Student: Which surface of this nucleotidyltransferase domain protein from Synergistales does the minibinder cover?
Target: MLTREIVETAHPLKIVLFGKADKGRWANDVDLLVVVPEEVPLRQTAFMLRERMRRTAVPFKLIITTPNDLEEPKRPLGLIYRHIIESGRVIYAA
Starting binder: MSEEEALEAIEAELEEALEALAGGEADLIIHFDYPGPDGRRRIFVNIAPDGEAEVEAEDPEVAERLRDFIRRVWRRLRAAR

Here is the predicted structure of the unmutated complex.
């Protein structure tokens, strides 16, 4: 299961499923927001996740971020994250 | 769908993702799957918060095309400030 692979690799605080497969670009995409603790080495974790995810047959998009990045409303990105959290489905919480 | 049409769709999705993530601290990992001349082909993209990108594709010309595209979009997003 893709969720289990992510949890074992990144030890996230939360994973949120977002987006709709009916958008028509790359139908049936899996879009996940992966929230990791602030102290996690993001670059190393992202490389490890990339390596684990190479085996998947399903197209996907992973956004890997931290709570501080999510909660910075002064950036346009913060509003997009808020929408993802409000509209998405939490499929894992530590 | 032709390979060119698929690559254009991939570029559109990358542009949308870069616009959504510009200015933040997120890493982006994307797996694309598309019809190529010899069957299905895969592309893996890893984009760091500073805009540096790693692209893996079976066709090195596709990889270079997408790296160049990401750099152009990122440069544009920084300039739009």
């Amino acid at each position: 299961m893709l969720t289990r692979e992510i949890v074992e690799t990144a030890h996230p605080l939360k994973i949120v499923l977002f987006g709709k497969a009916d958008k028509g670009r790359w139908a049936n995409d899996v879009d996940l927001l992966v929230v990791v603790p602030e102290e996690v080495p993001l670059r190393q974790t992202a490389f490890m996740l990339r390596e684990r995810m190479r085996r998947t047959a399903v197209p996907f998009k992973l956004i890997i971020t931290t709570p501080n990045d999510l909660e910075e409303p002064k950036r346009p990105l913060g509003l997009i994250y808020r929408h993802i959290i409000e509209s998405g489905r939490v499929i894992y919480a530590a | 769908m032709s390979e060119e049409e698929a690559l254009e769709a991939i570029e559109a999705e990358l542009e949308e993702a870069l616009e959504a993530l510009a200015g933040g601290e997120a890493d982006l990992i994307i797996h694309f799957d598309y019809p190529g001349p010899d069957g299905r082909r895969r592309i893996f993209v890893n984009i760091a918060p500073d805009g540096e990108a790693e692209v893996e594709a079976e066709d090195p010309e596709v990889a270079e095309r997408l790296r160049d595209f990401i750099r152009r979009v990122w440069r544009r997003l920084r300039a739009a400030r």

Tutor: It covers the edge of the target's sheet, from Phe60 to Ile64, the adjacent helix bearing Arg50, and a patch around Trp26. The binder's first strand pairs with that edge. All structures and outcomes here are computed, not measured.

Student: Is complex formation favoured or disfavoured by I30A+R40E+E54L+E56D?

Tutor: Neither, by prediction, so the start remains the baseline. Binder position 54 loses its salt bridge to target Arg50, and the shorter Asp56 bridges only to target Arg54. Ala30 still meets target Lys61. The Arg50 bridges seem dispensable in this combination.

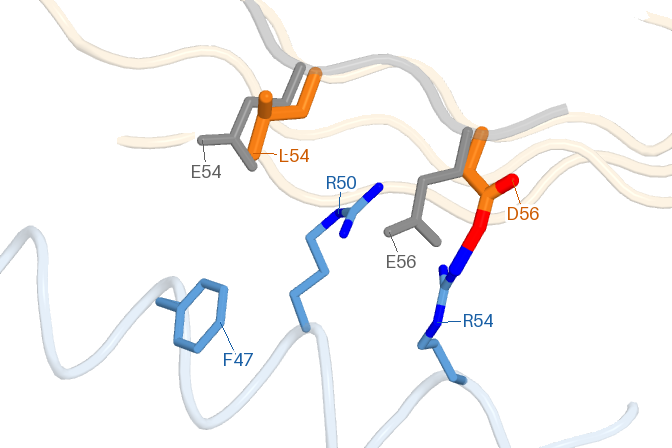
E56D and E54L near target Arg50 and Arg54, with old side chains gray, new ones orange and target residues blue. The close-ups each come from a single predicted structure, whose polar contacts are dashed; only those that persist from model to model count as bonds in the text.

Student: Does A12V+A26Q+H31W+E56W lose or gain affinity?

Tutor: It is predicted to lose heavily, with no reliable placement on the target. Binder His31 hydrogen-bonds to the target's Val58 backbone and Glu56 pairs with two arginines. Tryptophans may suit neither site, though no mutation is isolated.

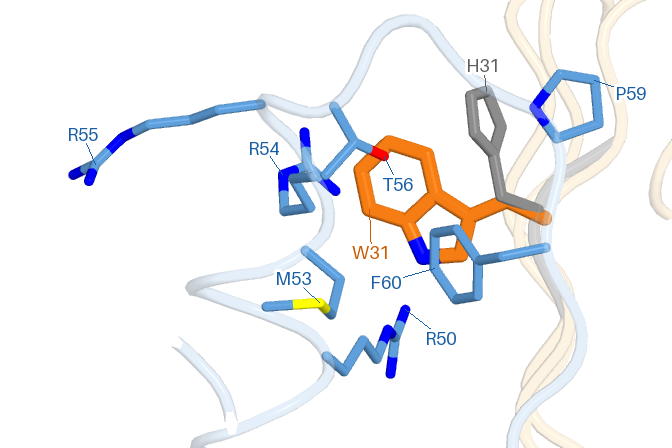
H31W, overlaid on the baseline pose, near target Thr56, Pro59 and Phe60.

Student: Tell me what L21Q+I29K+Y34F+E54K does to affinity.

Tutor: It lowers predicted affinity sharply, leaving the docking uncertain. Binder Ile29 normally nestles among target Ala46, Leu49, Arg50, Phe60, Leu62 and Ile64. Both new lysines would sit near Arg50, so repulsion is plausible.

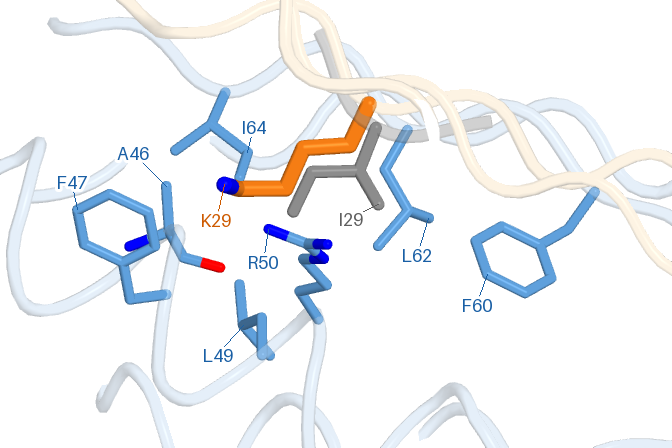
I29K, overlaid on the baseline pose, among target Leu49, Arg50 and Leu62.

Student: Is binding favoured by A9H+H31F+D33Y+F44L?

Tutor: It is disfavoured in the model. Binder Phe31 spreads over target residues 56 to 60 but cannot keep histidine's hydrogen bond to Val58, although Tyr33 gains one to target Ala57. Binder Leu44 gives up target Arg54 and Phe60 for Arg50. Either loss could matter.

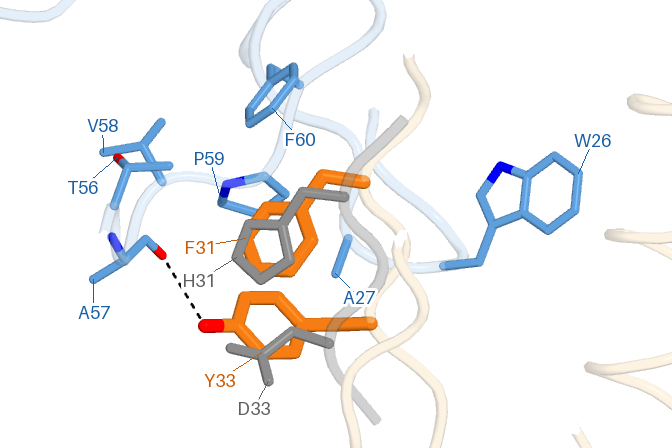
H31F and D33Y beside target Ala57, Val58 and Pro59.

Student: Does H31N alone lose or gain affinity?

Tutor: It gains predicted affinity and becomes the baseline. Binder Asn31 keeps the bonds to target Val58 and Phe60 and adds one to the Thr56 backbone. A compact amide probably suits this loop's exposed backbone.

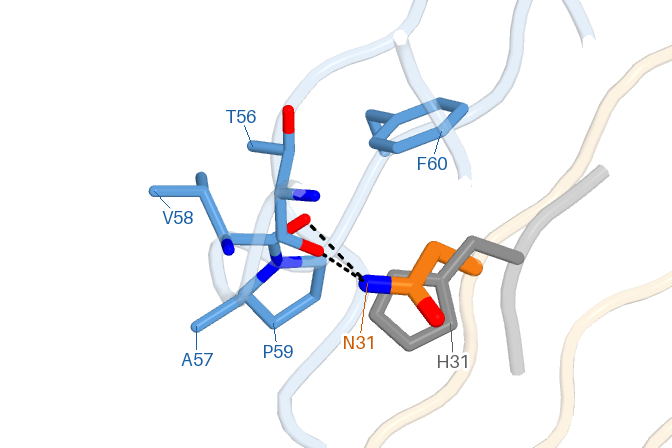
H31N beside target Thr56, Val58 and Phe60.

Student: What does A20M+A22W+G24E+N31F do to affinity?

Tutor: Computed affinity falls steeply, and no convincing complex emerges. Phenylalanine cannot make binder Asn31's side-chain hydrogen bonds, but three other residues also grow, so the cause is unresolved.

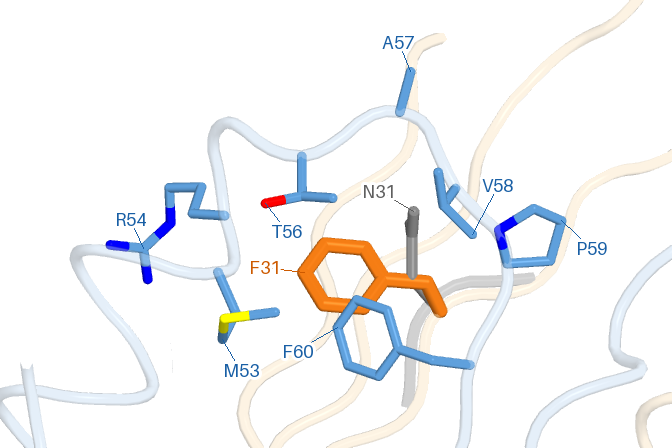
N31F, overlaid on the baseline pose, near target Thr56 and Val58.

Student: Is complex formation favoured by E13Y+A22S+I30M+A48V?

Tutor: It is strongly disfavoured by prediction, with no trustworthy pose. Tyrosine removes the charge that pairs binder Glu13 with target Lys61, which binder Ile30 also touches. That may contribute, but there are no new contacts to judge from.

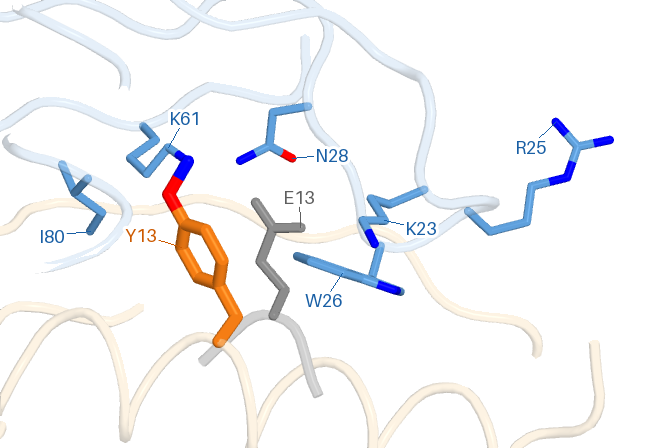
E13Y near target Trp26 and Lys61.

Student: Does E25I lose or gain affinity?

Tutor: It loses, in the model. Binder Glu25's backbone hydrogen bond to target Asp69 gives way to simple packing, and contacts with target Ile80 and Trp26 disappear elsewhere. The branched isoleucine may shift the binder's loop.

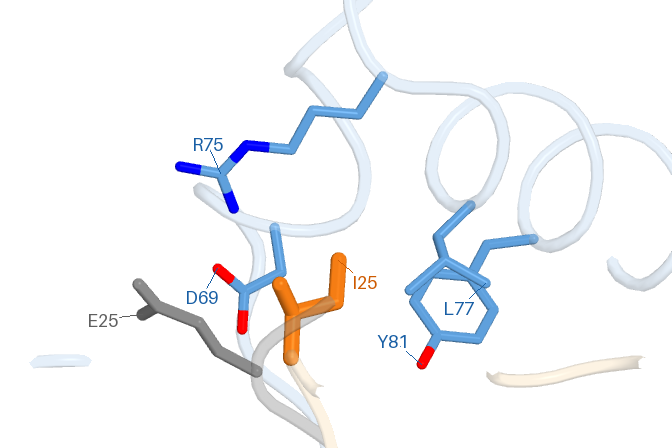
E25I near target Asp69 and Tyr81.

Student: Tell me what G23Y+E25Q+D27L+N31W does.

Tutor: It lowers expected affinity greatly. Binder Tyr23 reaches target Pro76, Leu27 adds target Leu42, and Gln25 keeps the backbone bond. However, Trp31 covers the target's loop without asparagine's bonds to Thr56 and Val58, which may outweigh the added packing.

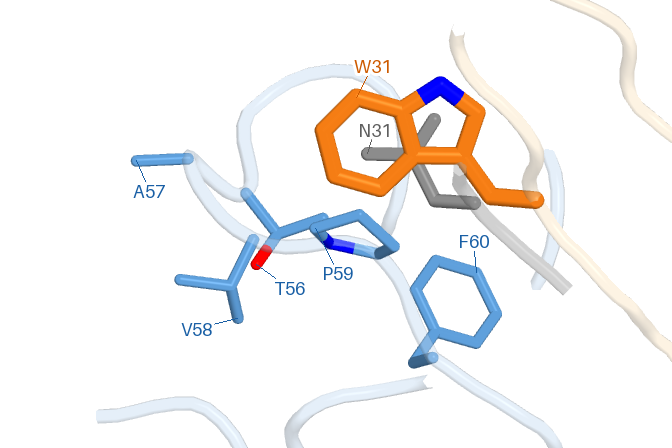
N31W against target Thr56, Val58 and Pro59.

Student: Is binding favoured or disfavoured by L28A?

Tutor: Disfavoured, the prediction says. Binder Leu28 rests against target Lys61, whereas alanine only grazes the strand. Binder Asn31 also loses its bonds to target Thr56 and Val58, so leucine may help seat the whole strand.

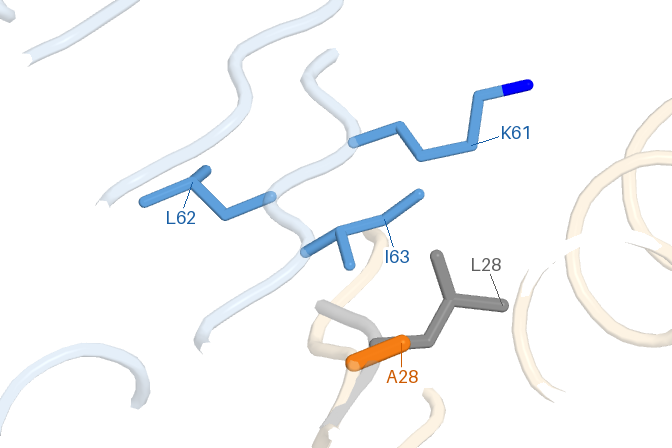
L28A beside target Lys61, Leu62 and Ile63.

Student: Does A9S+E13F+L21F+G23A lose or gain affinity?

Tutor: It loses a great deal of predicted affinity. Binder Phe13 touches target Trp26 and Lys61 but forfeits the salt bridge, Ser9 leaves Trp26, and Phe21 swaps target Tyr81 for Leu77. These losses may add up.

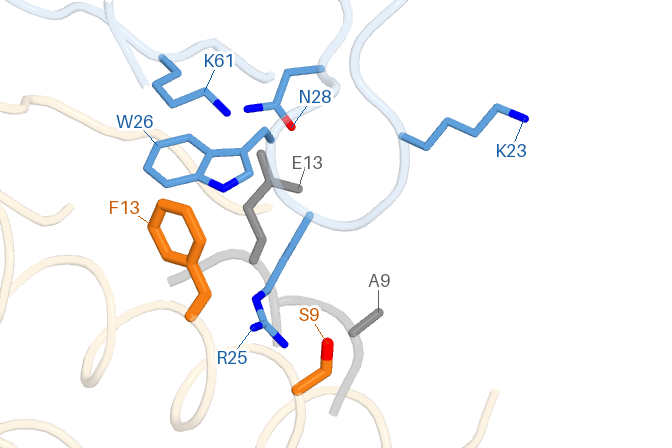
E13F and A9S near target Arg25, Trp26 and Lys61.

Student: What does A9R+A20E+L21I+D27M do to affinity?

Tutor: It raises modelled affinity, and all four mutations join the baseline. Binder Glu20 takes over the salt bridge to target Lys61 from Glu13. Met27 lies along target Leu42, Arg43 and Ala46, a largely nonpolar surface that should suit it better than aspartate. Ile21 keeps target Ile63, while Arg9 comes close to the like charge of target Arg25. The credit cannot be divided.

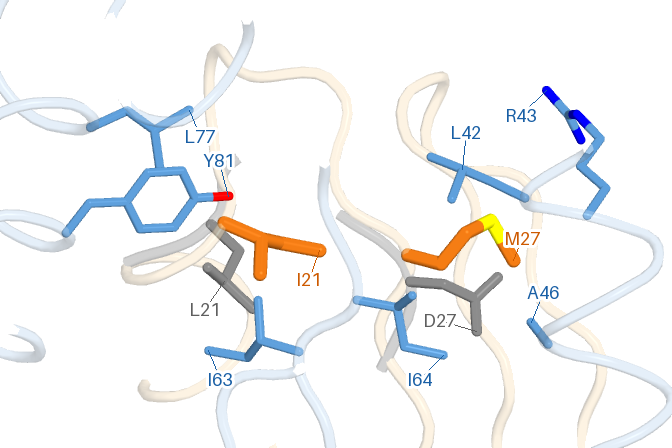
D27M and L21I near target Leu42, Arg43, Ala46 and Ile63.

Student: Is complex formation favoured by E25R?

Tutor: It is computed to be unaffected, so the baseline stands. Binder Arg25 keeps the backbone bond to target Asp69 and adds a salt bridge to target Glu72. That bond seems to matter more than the charge.

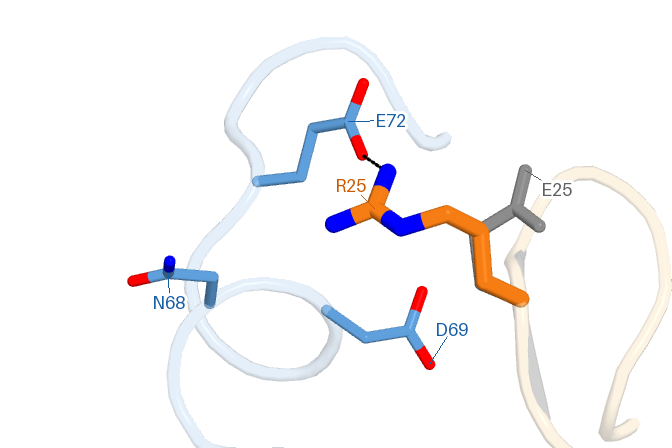
E25R near target Asp69 and Glu72.

Student: Does I29E lose or gain affinity?

Tutor: Neither, by prediction, and isoleucine stays. Binder Glu29 drops target Leu49, Phe60 and Ile64 but keeps the backbone pairing with Leu62. Nearby target Arg50 might make the acid tolerable, though no salt bridge appears.

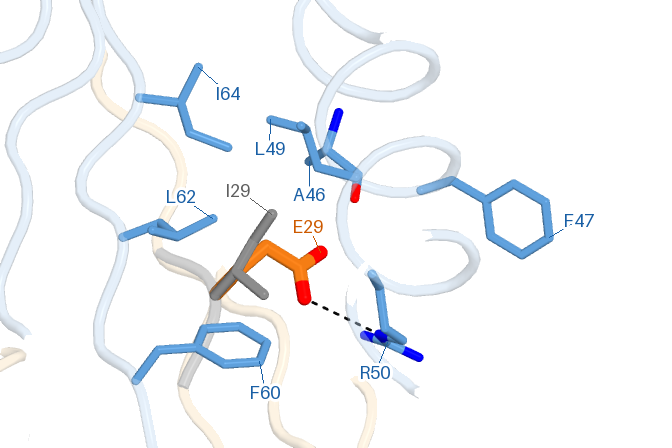
I29E among target Ala46, Arg50 and Leu62.

Student: Tell me what R9M+E20Q+G24L+E25D does to affinity.

Tutor: It lowers it in the model. Binder Gln20 reduces the salt bridge with target Lys61 to a hydrogen bond and leaves target Ile80, a plausible cost. Met9 meets target Trp26 and Leu24 meets target Asp69 and Tyr81, but the combination still falls short.

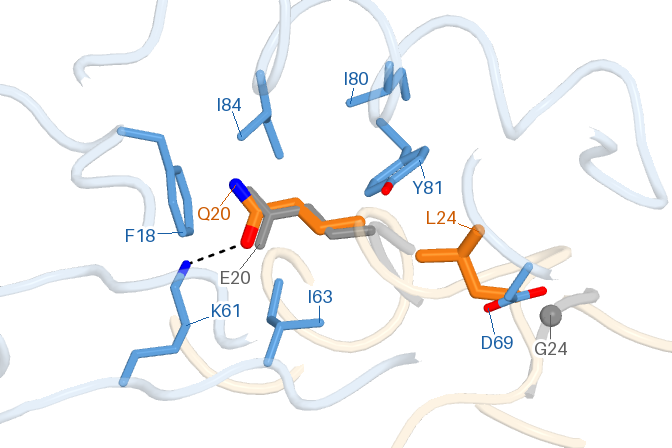
E20Q and G24L near target Lys61, Asp69 and Tyr81.

Student: Is binding favoured by I21L+I29Y+R40K+E54K?

Tutor: It is heavily disfavoured by prediction. Binder Tyr29 loses target Ala46, Leu49 and Ile64, and Lys54 cannot bridge to target Arg50. Since other mutants tolerate lost packing at 29 or that missing bridge, I suspect the ring's bulk or the added positive charge.

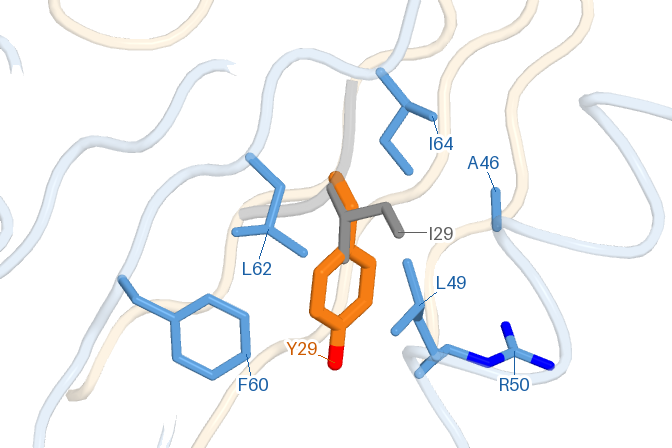
I29Y among target Arg50, Phe60 and Leu62.

Student: Does A22F lose or gain affinity?

Tutor: Neither is expected, so it is not kept. Binder Phe22 settles against target Leu77, which alanine only brushes, while binder Glu52 loses its salt bridge to target Arg43. The effects may cancel.

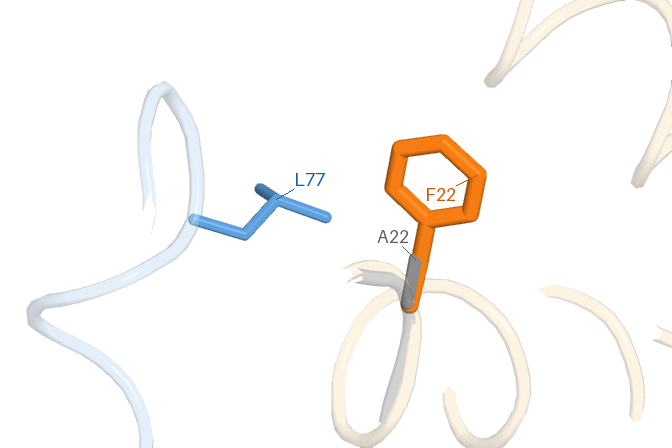
A22F beside target Leu77.

Student: What does E13R+I30H+F44M+N46L do to affinity?

Tutor: It raises predicted affinity, giving a new baseline. Binder Arg13 keeps target Trp26 and forms salt bridges with target Asp29 and Asp31, despite nearby Lys61. His30 hydrogen-bonds to the target's Phe60 backbone, and Met44 adds packing there. Leu46 trades a hydrogen bond for nonpolar contact with target Ala46 and Phe47. Any of these could help.

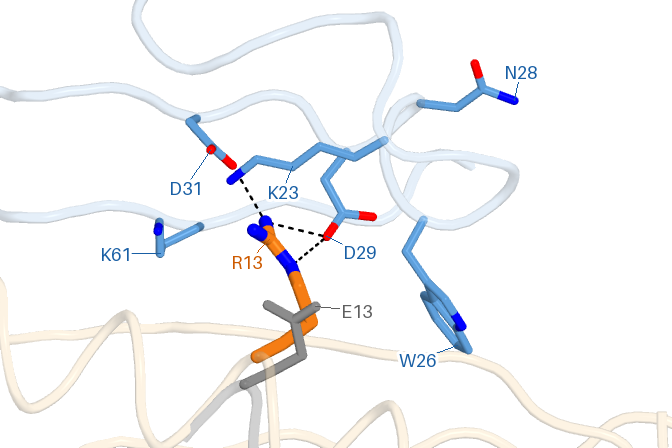
E13R near target Trp26, Asp29, Asp31 and Lys61.

Student: Is complex formation favoured or disfavoured by M27I?

Tutor: Neither, in the model, so methionine stays. Binder Ile27 no longer packs against target Ile64 but keeps the backbone bond to it, along with Leu42, Arg43 and Ala46. Either nonpolar side chain appears adequate.

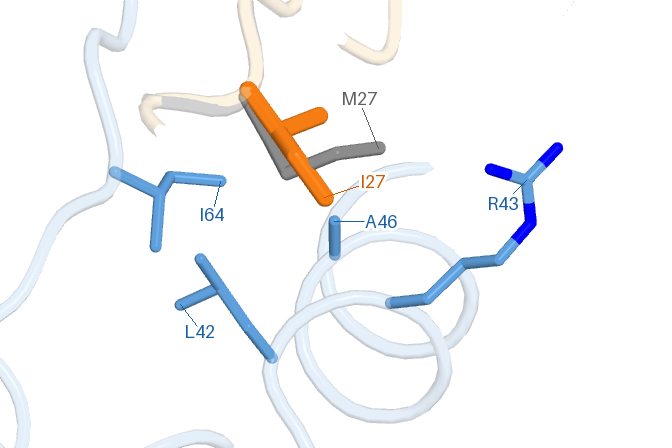
M27I beside target Leu42, Arg43, Ala46 and Ile64.

Student: Which design is best overall?

Tutor: The one combining H31N, A9R+A20E+L21I+D27M and E13R+I30H+F44M+N46L. It is predicted to bind far better than the start, with a confidently modelled interface.
Final binder: MSEEEALERIEARLEEALEEIAGGEAMLIHNFDYPGPDGRRRIMVLIAPDGEAEVEAEDPEVAERLRDFIRRVWRRLRAAR

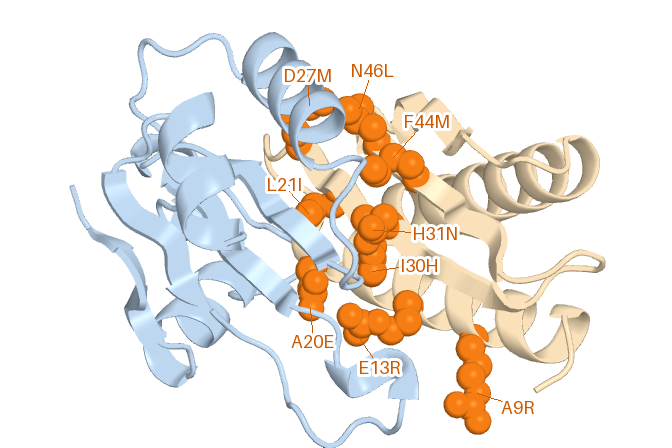
The final complex, with the target pale blue, the binder pale orange and side chains that differ from the start as orange spheres.

Student: What does this target want from a binder?

Tutor: The predictions favour a strand whose positions 27, 29 and 31 pair with the target's Ile64, Leu62 and Phe60 backbone. Single mutations support asparagine at binder position 31, leucine over alanine at 28, and either glutamate or arginine at 25, keeping the backbone bond to target Asp69. Position 27 accepts methionine or isoleucine, and 29 isoleucine or glutamate.

Evidence from combinations favours binder Arg13 facing the target's aspartates, Glu20 facing target Lys61, His30 at the sheet edge, and nonpolar side chains at 44 and 46 against the target's helix.

The predictions argue against isoleucine at binder position 25 and alanine at 28. Aromatic replacements at 13 or 31, lysine or tyrosine at 29, and lysine at 54 also look best avoided, though each appears only alongside other mutations.